Biochemist: Which surface does this minibinder cover on its target, a transcriptional regulator from Alphaproteobacteria?

The target, possibly a single domain: MTNNLDHIDRAILRCLQGDASLSQRELAEKVGLSQNACWRRLKALNENGVLQGATARIDRAKLGLDLVVFVMLRTRHHSADWLETFRRHVLTIPEVVDFHRIGGDYDYQLKVVTEDMTSYDKVYQRLIAGVELDSVTSYFAMEAIAEGRPLPL

The starting binder: NKKKKRKKELKKEKRKLKLLKKNYRNEKKEYKKMQKEYKANKGSSKKTVEAYKKYLSNKKYFLKRLKVLIKQAIKKIKKLESQ

Predicted structure:
């Protein structure tokens, strides 16, 4: 964690994680800064890439996206060229919402969000068709206790 | 040419079959493990019992789908080898 951020920068980021629709004036007021001082800090956070913009939060259950699958992959290959091909293929699958290379007994972990098992079957077939894998294991989420919580600031 | 294309397709299907068989074994092991866990937790809350039932139902469906995919791959390999 880079230490170029101070407590005021962190307060700004906390406010924005709670409500990114805050005006610059409202944000300045909440963190106890002049508008000009707040603007300078926001500019710096944008320029250094810490602040990446804003997105909408969507309740997946209200869209019928009720099945979450954690897919554990083992591969036969680890070269940079293979990873690029594999990475590109997986990223064509919109149901894959998280994609990590990990250490341990598995090489990669995916989070797949779908409607049901019929939809997951299609994702599974697409996943295995594009690249050479050693194994694919599916762990169905039993309960979504907490998802997409704010970063700790 | 036609022979080279058939060889490439056969190699691809054999790899797919190997993967599917391995995946089936792993998924079946996990299914049996969760069946034991469900039995050990039958006295738990209604919510917990229903979560296990749904998990097992989904896994059972998936195992059936894997069997179908394995059979399809075997059939395709046999067809390609007979040409």
């Amino acid at each position: 964690m880079t230490n170029n951020l101070d407590h005021i920068d962190r307060a700004i980021l906390r406010c924005l994680q709670g409500d990114a629709s805050l005006s610059q004036r409202e944000l300045a007021e909440k963190v106890g800064l002049s508008q000009n001082a707040c603007w300078r800090r926001l500019k710096a956070l944008n320029e250094n890439g810490v602040l990446q913009g804003a997105t909408a939060r969507i309740d997946r259950a209200k869209l019928g996206l009720d099945l979450v699958v954690f897919v554990m992959l083992r591969t036969r290959h680890h070269s940079a060229d293979w990873l690029e091909t594999f990475r590109r293929h997986v990223l064509t699958i919109p149901e894959v919402v998280d994609f990590h290379r990990i250490g341990g007994d598995y090489d990669y972990q995916l989070k797949v969000v779908t409607e049901d098992m019929t939809s997951y079957d299609k994702v599974y077939q697409r996943l295995i068709a594009g690249v050479e894998l050693d194994s694919v294991t599916s762990y169905f989420a039993m309960e979504a206790i907490a998802e997409g919580r704010p970063l700790p600031l | 040419n036609k022979k080279k294309k058939r060889k490439k397709e056969l190699k691809k299907e054999k790899r797919k079959l190997k993967l599917l068989k391995k995946n089936y074994r792993n998924e079946k092991k996990e299914y049996k493990k969760m069946q034991k866990e469900y039995k050990a937790n039958k006295g738990s809350s209604k919510k917990t019992v229903e979560a296990y039932k749904k998990y097992l139902s989904n896994k059972k469906y998936f195992l059936k789908r894997l069997k179908v995919l394995i059979k399809q791959a075997i059939k395709k390999i046999k067809k390609l080898e007979s040409q």

Structural biologist: It covers a target helix bearing M117, Y124 and I128, a strand from D134 to F140, and the adjoining loops. The binder's first helix follows the strand, while its second lies against target M142, F140 and the helix. Every structure and outcome here comes from computation, with no measurement behind it.

Biochemist: Does F62→Y make it a weaker binder?

Structural biologist: Yes, far weaker in the prediction. In the binder's second helix, F62 nestles among target M117, Y120, Y124 and F140. Y62 holds no lasting contact, and binder L19 and K22 also lose packing around target D134. The added hydroxyl probably suits this hydrophobic patch poorly.

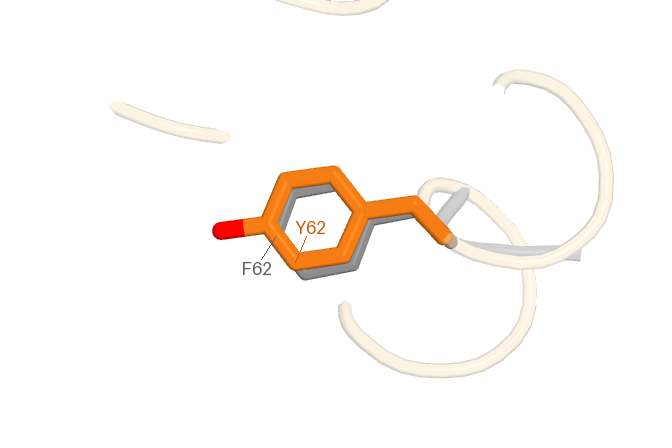
F62→Y with the old binder overlaid on the new pose, old side chain gray and new orange; target residues, blue in close-ups, are too distant to appear. The close-ups each come from a single predicted structure, whose polar contacts are dashed; some don't hold up in repeat predictions, and the text doesn't count them.

Biochemist: Tighter or looser after R15→V, L19→A, L20→M and K22→M?

Structural biologist: Much looser, as modelled. In the first helix, V15 still meets target E132, and M20 target I128. But L19 rests against target I128, L133, D134 and S135, whereas A19 only grazes that stretch, and M22 gives up the salt bridge to target D134. Lost bulk and charge may both matter, though neither is isolated.

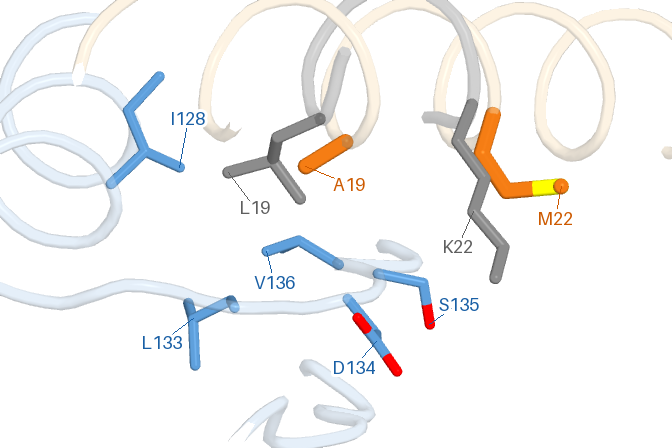
L19→A and K22→M beside target I128 and L133 through V136.

Biochemist: With L19→T, Y52→A, N58→V and R65→K, is binding tightened or loosened?

Structural biologist: Greatly loosened, by the look of the prediction. The mutant cannot be placed reliably, so its contacts are unknown. Besides shrinking L19, it alters three second-helix residues: Y52 on target M142, N58 on target M117 and F140, and R65, which pairs with target D121. Cumulative loss of packing is plausible.

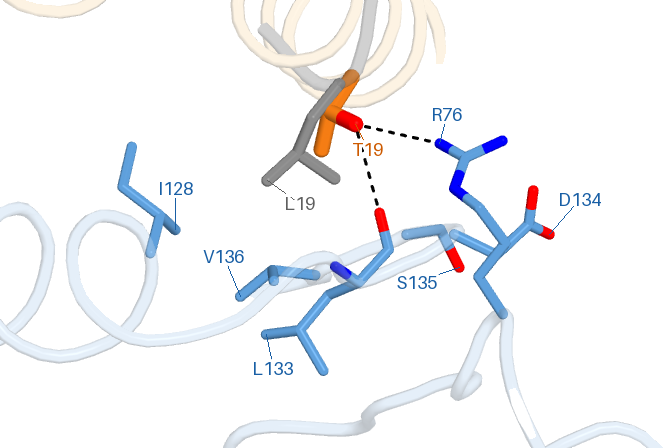
L19→T with target R76, I128 and L133 through V136.

Biochemist: Would ordering L19→I, L20→F, A51→H and L66→F give me a better binder?

Structural biologist: No, a far worse one is predicted. F20 and F66 keep their target partners, I128 and Y124, and H51 meets target E143 in place of M142. I19 only skims the surface, while binder N23 and L69 lose packing against target V136 and Y124, respectively. Shape seems to matter as well as hydrophobicity, but no single substitution can be blamed.

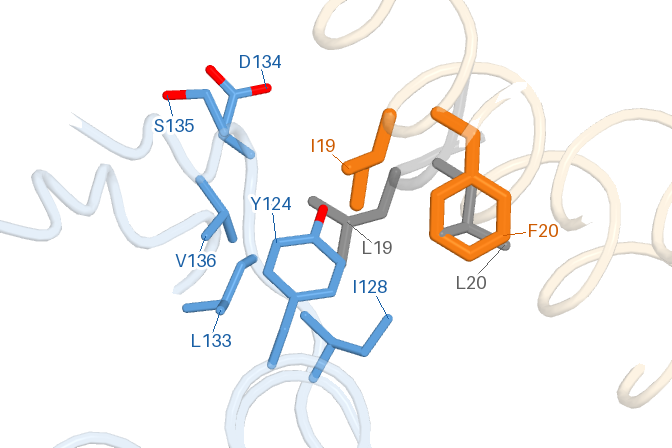
L19→I and L20→F near target Y124, I128 and L133 through V136.

Biochemist: Should K22→R go into the affinity-maturation round?

Structural biologist: It is optional; predicted binding is about the same. Arginine preserves the salt bridge to target D134 and adds a hydrogen bond to its backbone, but approaches the positive target R76. Those effects may cancel.

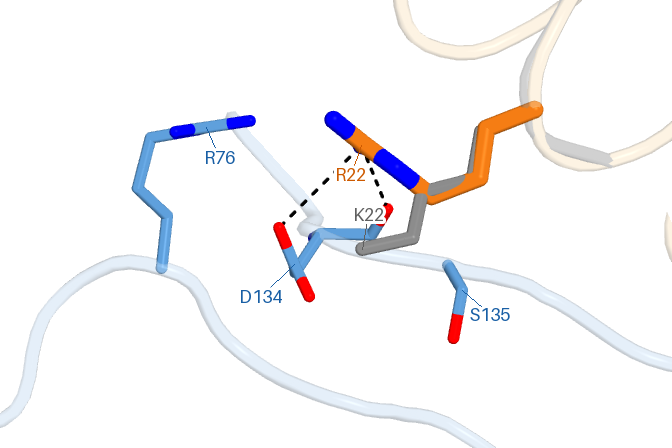
K22→R with target R76, D134 and S135.

Biochemist: I wonder whether N58→Y weakens binding.

Structural biologist: It is predicted to be equivalent. The ring keeps asparagine's contacts with target M117 and F140 and also reaches target L67, without evident benefit.

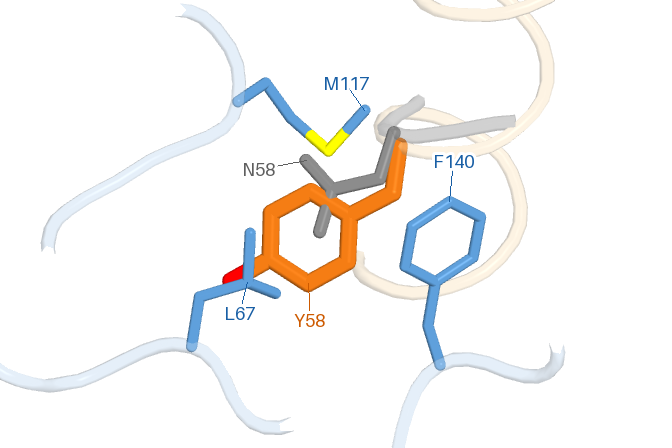
N58→Y with target L67, M117 and F140.

Biochemist: Tighter or looser after F62→I?

Structural biologist: Neither, really, as computed. Of phenylalanine's partners, isoleucine retains just target Y124, and binder E27 and L69 lose packing against target S138 and Y124, respectively. So an aromatic ring is dispensable here, which suggests that tyrosine's trouble is the polarity or extra length of its hydroxyl.

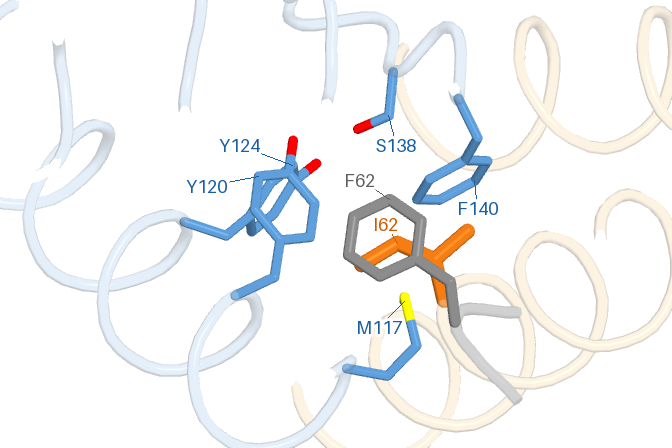
F62→I with target M117, Y120, Y124, S138 and F140.

Biochemist: Does Y52→F tighten or loosen binding?

Structural biologist: Seemingly neither, in the model. Either ring lies against target M142, so this hydroxyl appears to contribute little.

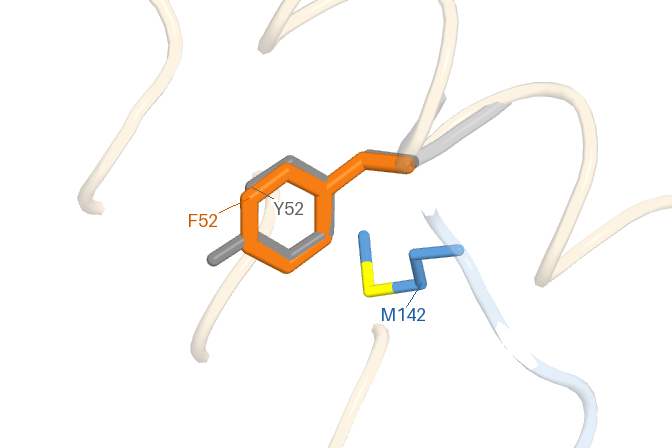
Y52→F beside target M142.

Biochemist: Would ordering R15→E get me a better binder?

Structural biologist: No, an equivalent one is expected. R15 leans on target E132, while E15 hardly reaches it. Like charges may keep them apart, but the loss seems to cost little in this design.

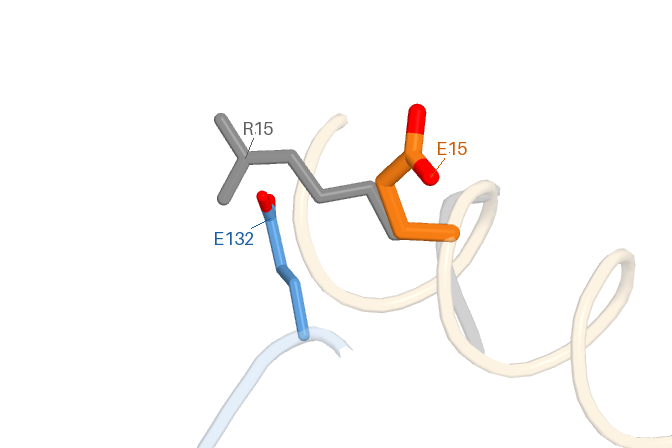
R15→E beside target E132.

Biochemist: Does E30→D belong in affinity maturation?

Structural biologist: Yes; it boosts predicted binding, and this mutant replaces the starting design as the running best. Both acids sit on the first helix against target Y139, so the contacts don't explain the gain.

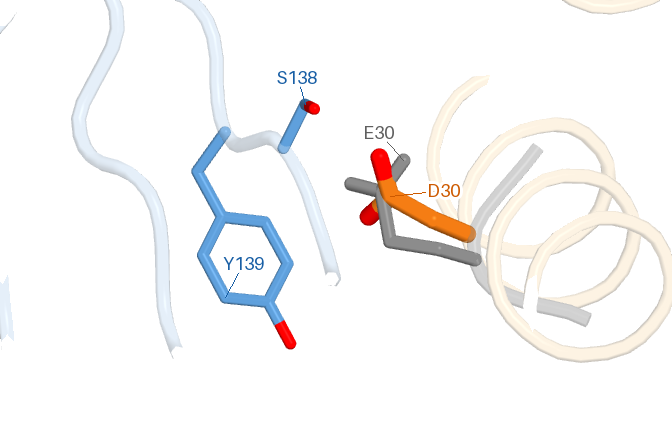
E30→D with target S138 and Y139.

Biochemist: With D30 carried forward, does K29→A make a weaker binder?

Structural biologist: No weaker, just equivalent by prediction. Neither lysine nor alanine at this first-helix position stays in touch with the target.

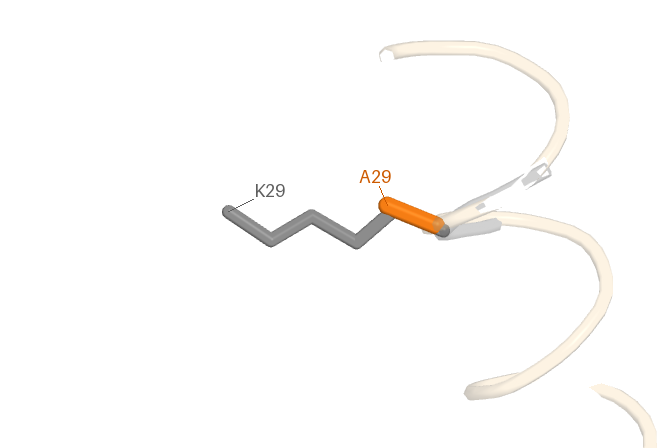
K29→A, with no target residue near enough to draw.

Biochemist: Tighter or looser after L19→F, Y61→R, F62→I and L69→V?

Structural biologist: Far looser, the model says. F19 adds target V136 to leucine's partners, R61 stays on target M117, and I62 here keeps the whole hydrophobic patch. However, V69 leaves target Y124 and only brushes Q125. Binder R15, E27 and R65 also lose packing against target E132, S138 and D121, respectively. Together the substitutions may shift how the helices sit.

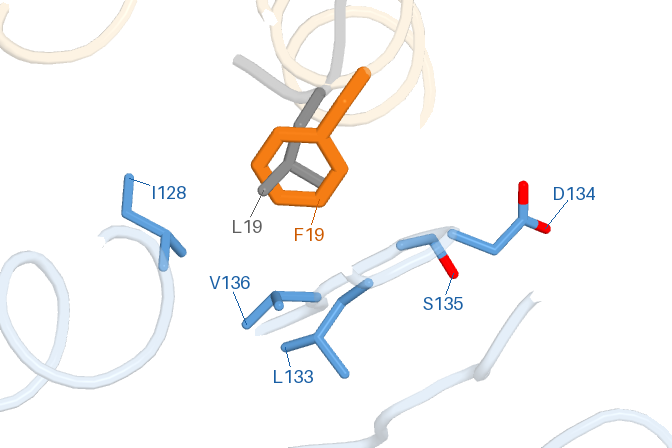
L19→F with target I128 and L133 through V136.

Biochemist: With M34→I, Y55→H, R65→E and L66→F, is binding tightened or loosened?

Structural biologist: Sharply loosened in the prediction, with no trustworthy arrangement to inspect. In the running best, M34 and Y55 cover target M142, Y55 also meets target F140, and L66 meets target Y124. R65→E puts an acid where a salt bridge to target D121 forms, so repulsion could compound disturbed packing.

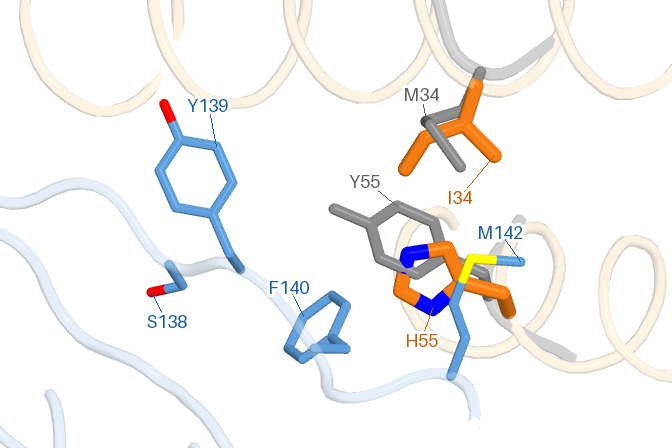
Y55→H and M34→I overlaid on the earlier design's pose, with target S138, Y139, F140 and M142.

Biochemist: Would ordering K12→E, E37→K, K47→R and L66→I improve on what I have?

Structural biologist: Yes, a better binder is predicted, and all four join D30 in the running best. In the first helix, K12 only grazes target A129, whereas E12 hydrogen-bonds to the backbone of target G130. Binder R15 trades a salt bridge with target E132 for hydrogen bonds to the backbone of I128 and V131. Binder K16 settles against target I128, though L19 loses target D134.

Position 37 still has no stable contact, R47 loses lysine's salt bridge to target E143, and I66 stays on target Y124. Better seating at the end of the target helix may explain the gain, but the credit belongs to the group.

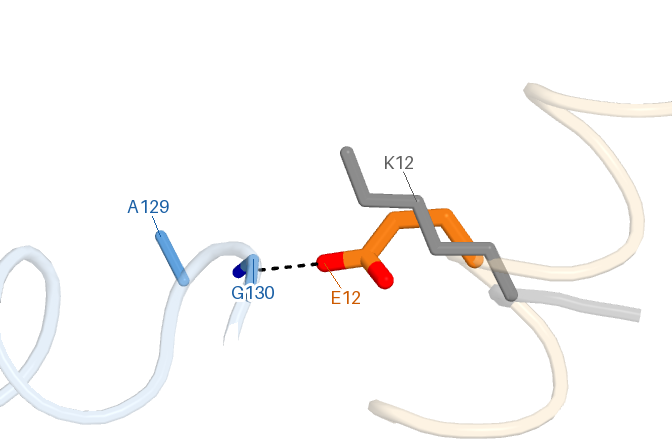
K12→E beside target A129 and G130.

Biochemist: Should N26→D go into affinity maturation on that background?

Structural biologist: Optional; modelled binding seems unaffected. Either first-helix residue just skims target S135 and T137. Binder K22 loses its salt bridge to target D134 and sits near target R74 instead of R76, apparently at little cost.

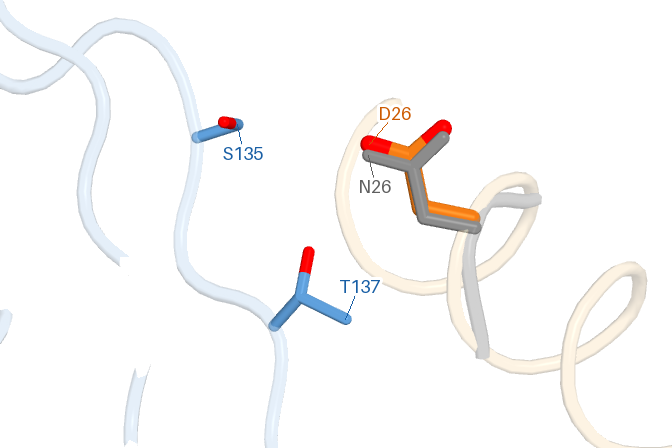
N26→D with target S135 and T137.

Biochemist: Might K16→E, F62→E, I66→V and L69→E make the binder weaker?

Structural biologist: Yes, much weaker as computed, and no dependable complex emerges. In the running best, K16 lies on target I128, while F62, I66 and L69 gather around target Y124. Burying carboxylates against such nonpolar surface is probably costly, although the individual effects cannot be separated.

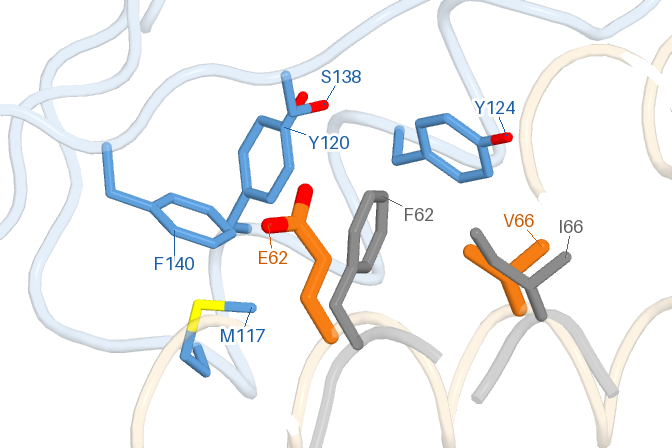
F62→E and I66→V overlaid on the earlier design's pose, with target M117, Y120, Y124, S138 and F140.

Biochemist: Tighter or looser after A51→K?

Structural biologist: Neither, according to the prediction. This second-helix position keeps target M142 and now reaches target E143, but forms no salt bridge despite the opposite charges.

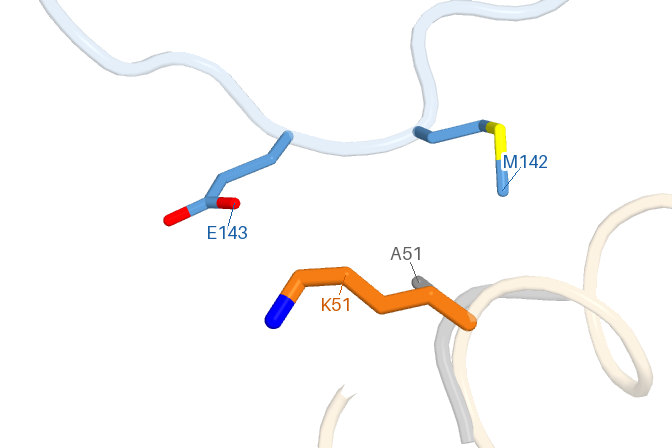
A51→K beside target M142 and E143.

Biochemist: Do R15→Q, N26→Q, R47→K and L69→D tighten or loosen binding?

Structural biologist: They loosen it, as modelled. Q26 gains a hydrogen bond to target T137, and K47 restores the salt bridge to target E143. But Q15, still touching target E132, lacks arginine's backbone hydrogen bonds, and binder E12, K16 and L20 lose their holds on target G130, I128 and Y124, respectively. D69 exchanges packing against target Y124 and Q125 for a hydrogen bond to Q125, close to the negative target D121. The new polar contacts apparently fail to repay those losses.

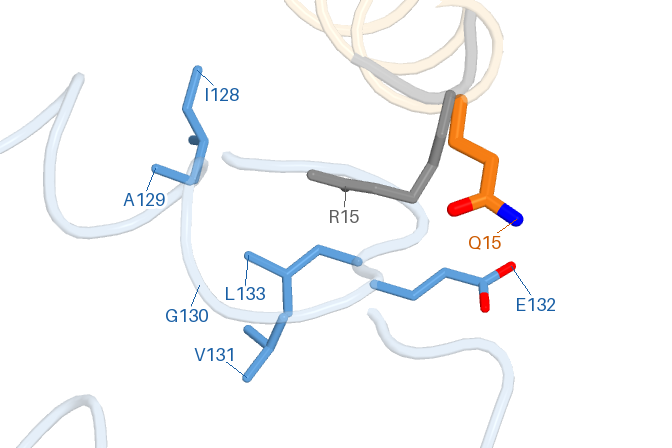
R15→Q with target I128 through L133.

Biochemist: Would ordering K22→T give me a better binder?

Structural biologist: No, the expectation is an equivalent one. Threonine scarcely reaches target D134 and S135 and loses the salt bridge. It also removes a positive charge near target R76, and binder L19 regains target D134, which may compensate.

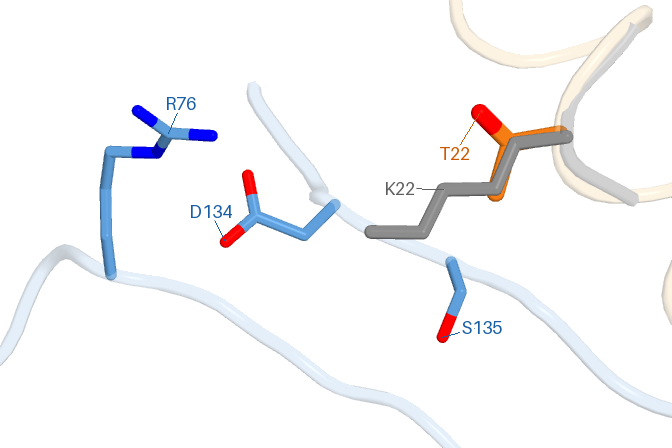
K22→T with target R76, D134 and S135.

Biochemist: Which design is best overall?

Structural biologist: The one carrying K12→E, E30→D, E37→K, K47→R and L66→I. It has a confidently modelled interface and is predicted to bind better than the start.

Its sequence is: NKKKKRKKELKEEKRKLKLLKKNYRNEKKDYKKMQKKYKANKGSSKRTVEAYKKYLSNKKYFLKRIKVLIKQAIKKIKKLESQ

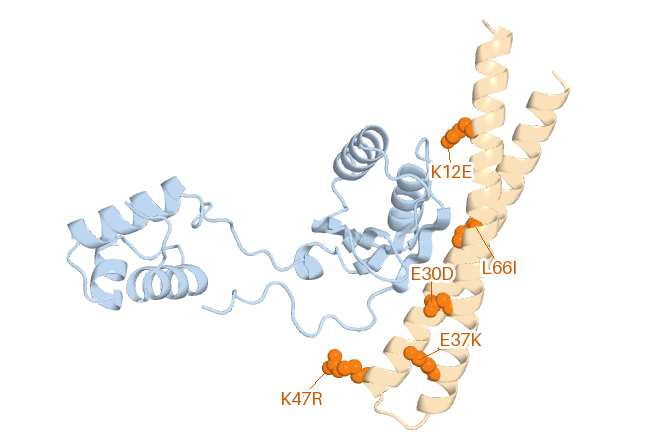
The whole final complex, with the target pale blue, the binder pale orange and side chains that differ from the start as orange spheres.

Biochemist: So what does this target want from a binder?

Structural biologist: The predictions favor nonpolar side chains at binder positions 62, 66 and 69, around target Y124. Position 62 accepts phenylalanine or, as a lone substitution, isoleucine, and position 66 works with leucine or isoleucine. Leucine looks safest at 69, and at 19 against target I128 and L133, though both are only ever changed alongside other residues.

Around that core, the favored design keeps binder M34, Y52 and Y55 over target M142, and R65 paired with target D121. Binder N23, E27 and K59 hydrogen-bond to the target strand's backbone, while E12 and R15 do so where the target helix ends. Aspartate is preferred to glutamate at binder position 30, the only gain traced to a single substitution. Binder positions 22, 26, 29, 51 and 58 tolerate the single substitutions tried, as does 52 with its ring retained.

The predictions argue against tyrosine at binder position 62 and, less directly, against acids at 62, 65 or 69 and against reshaping several packing residues at once.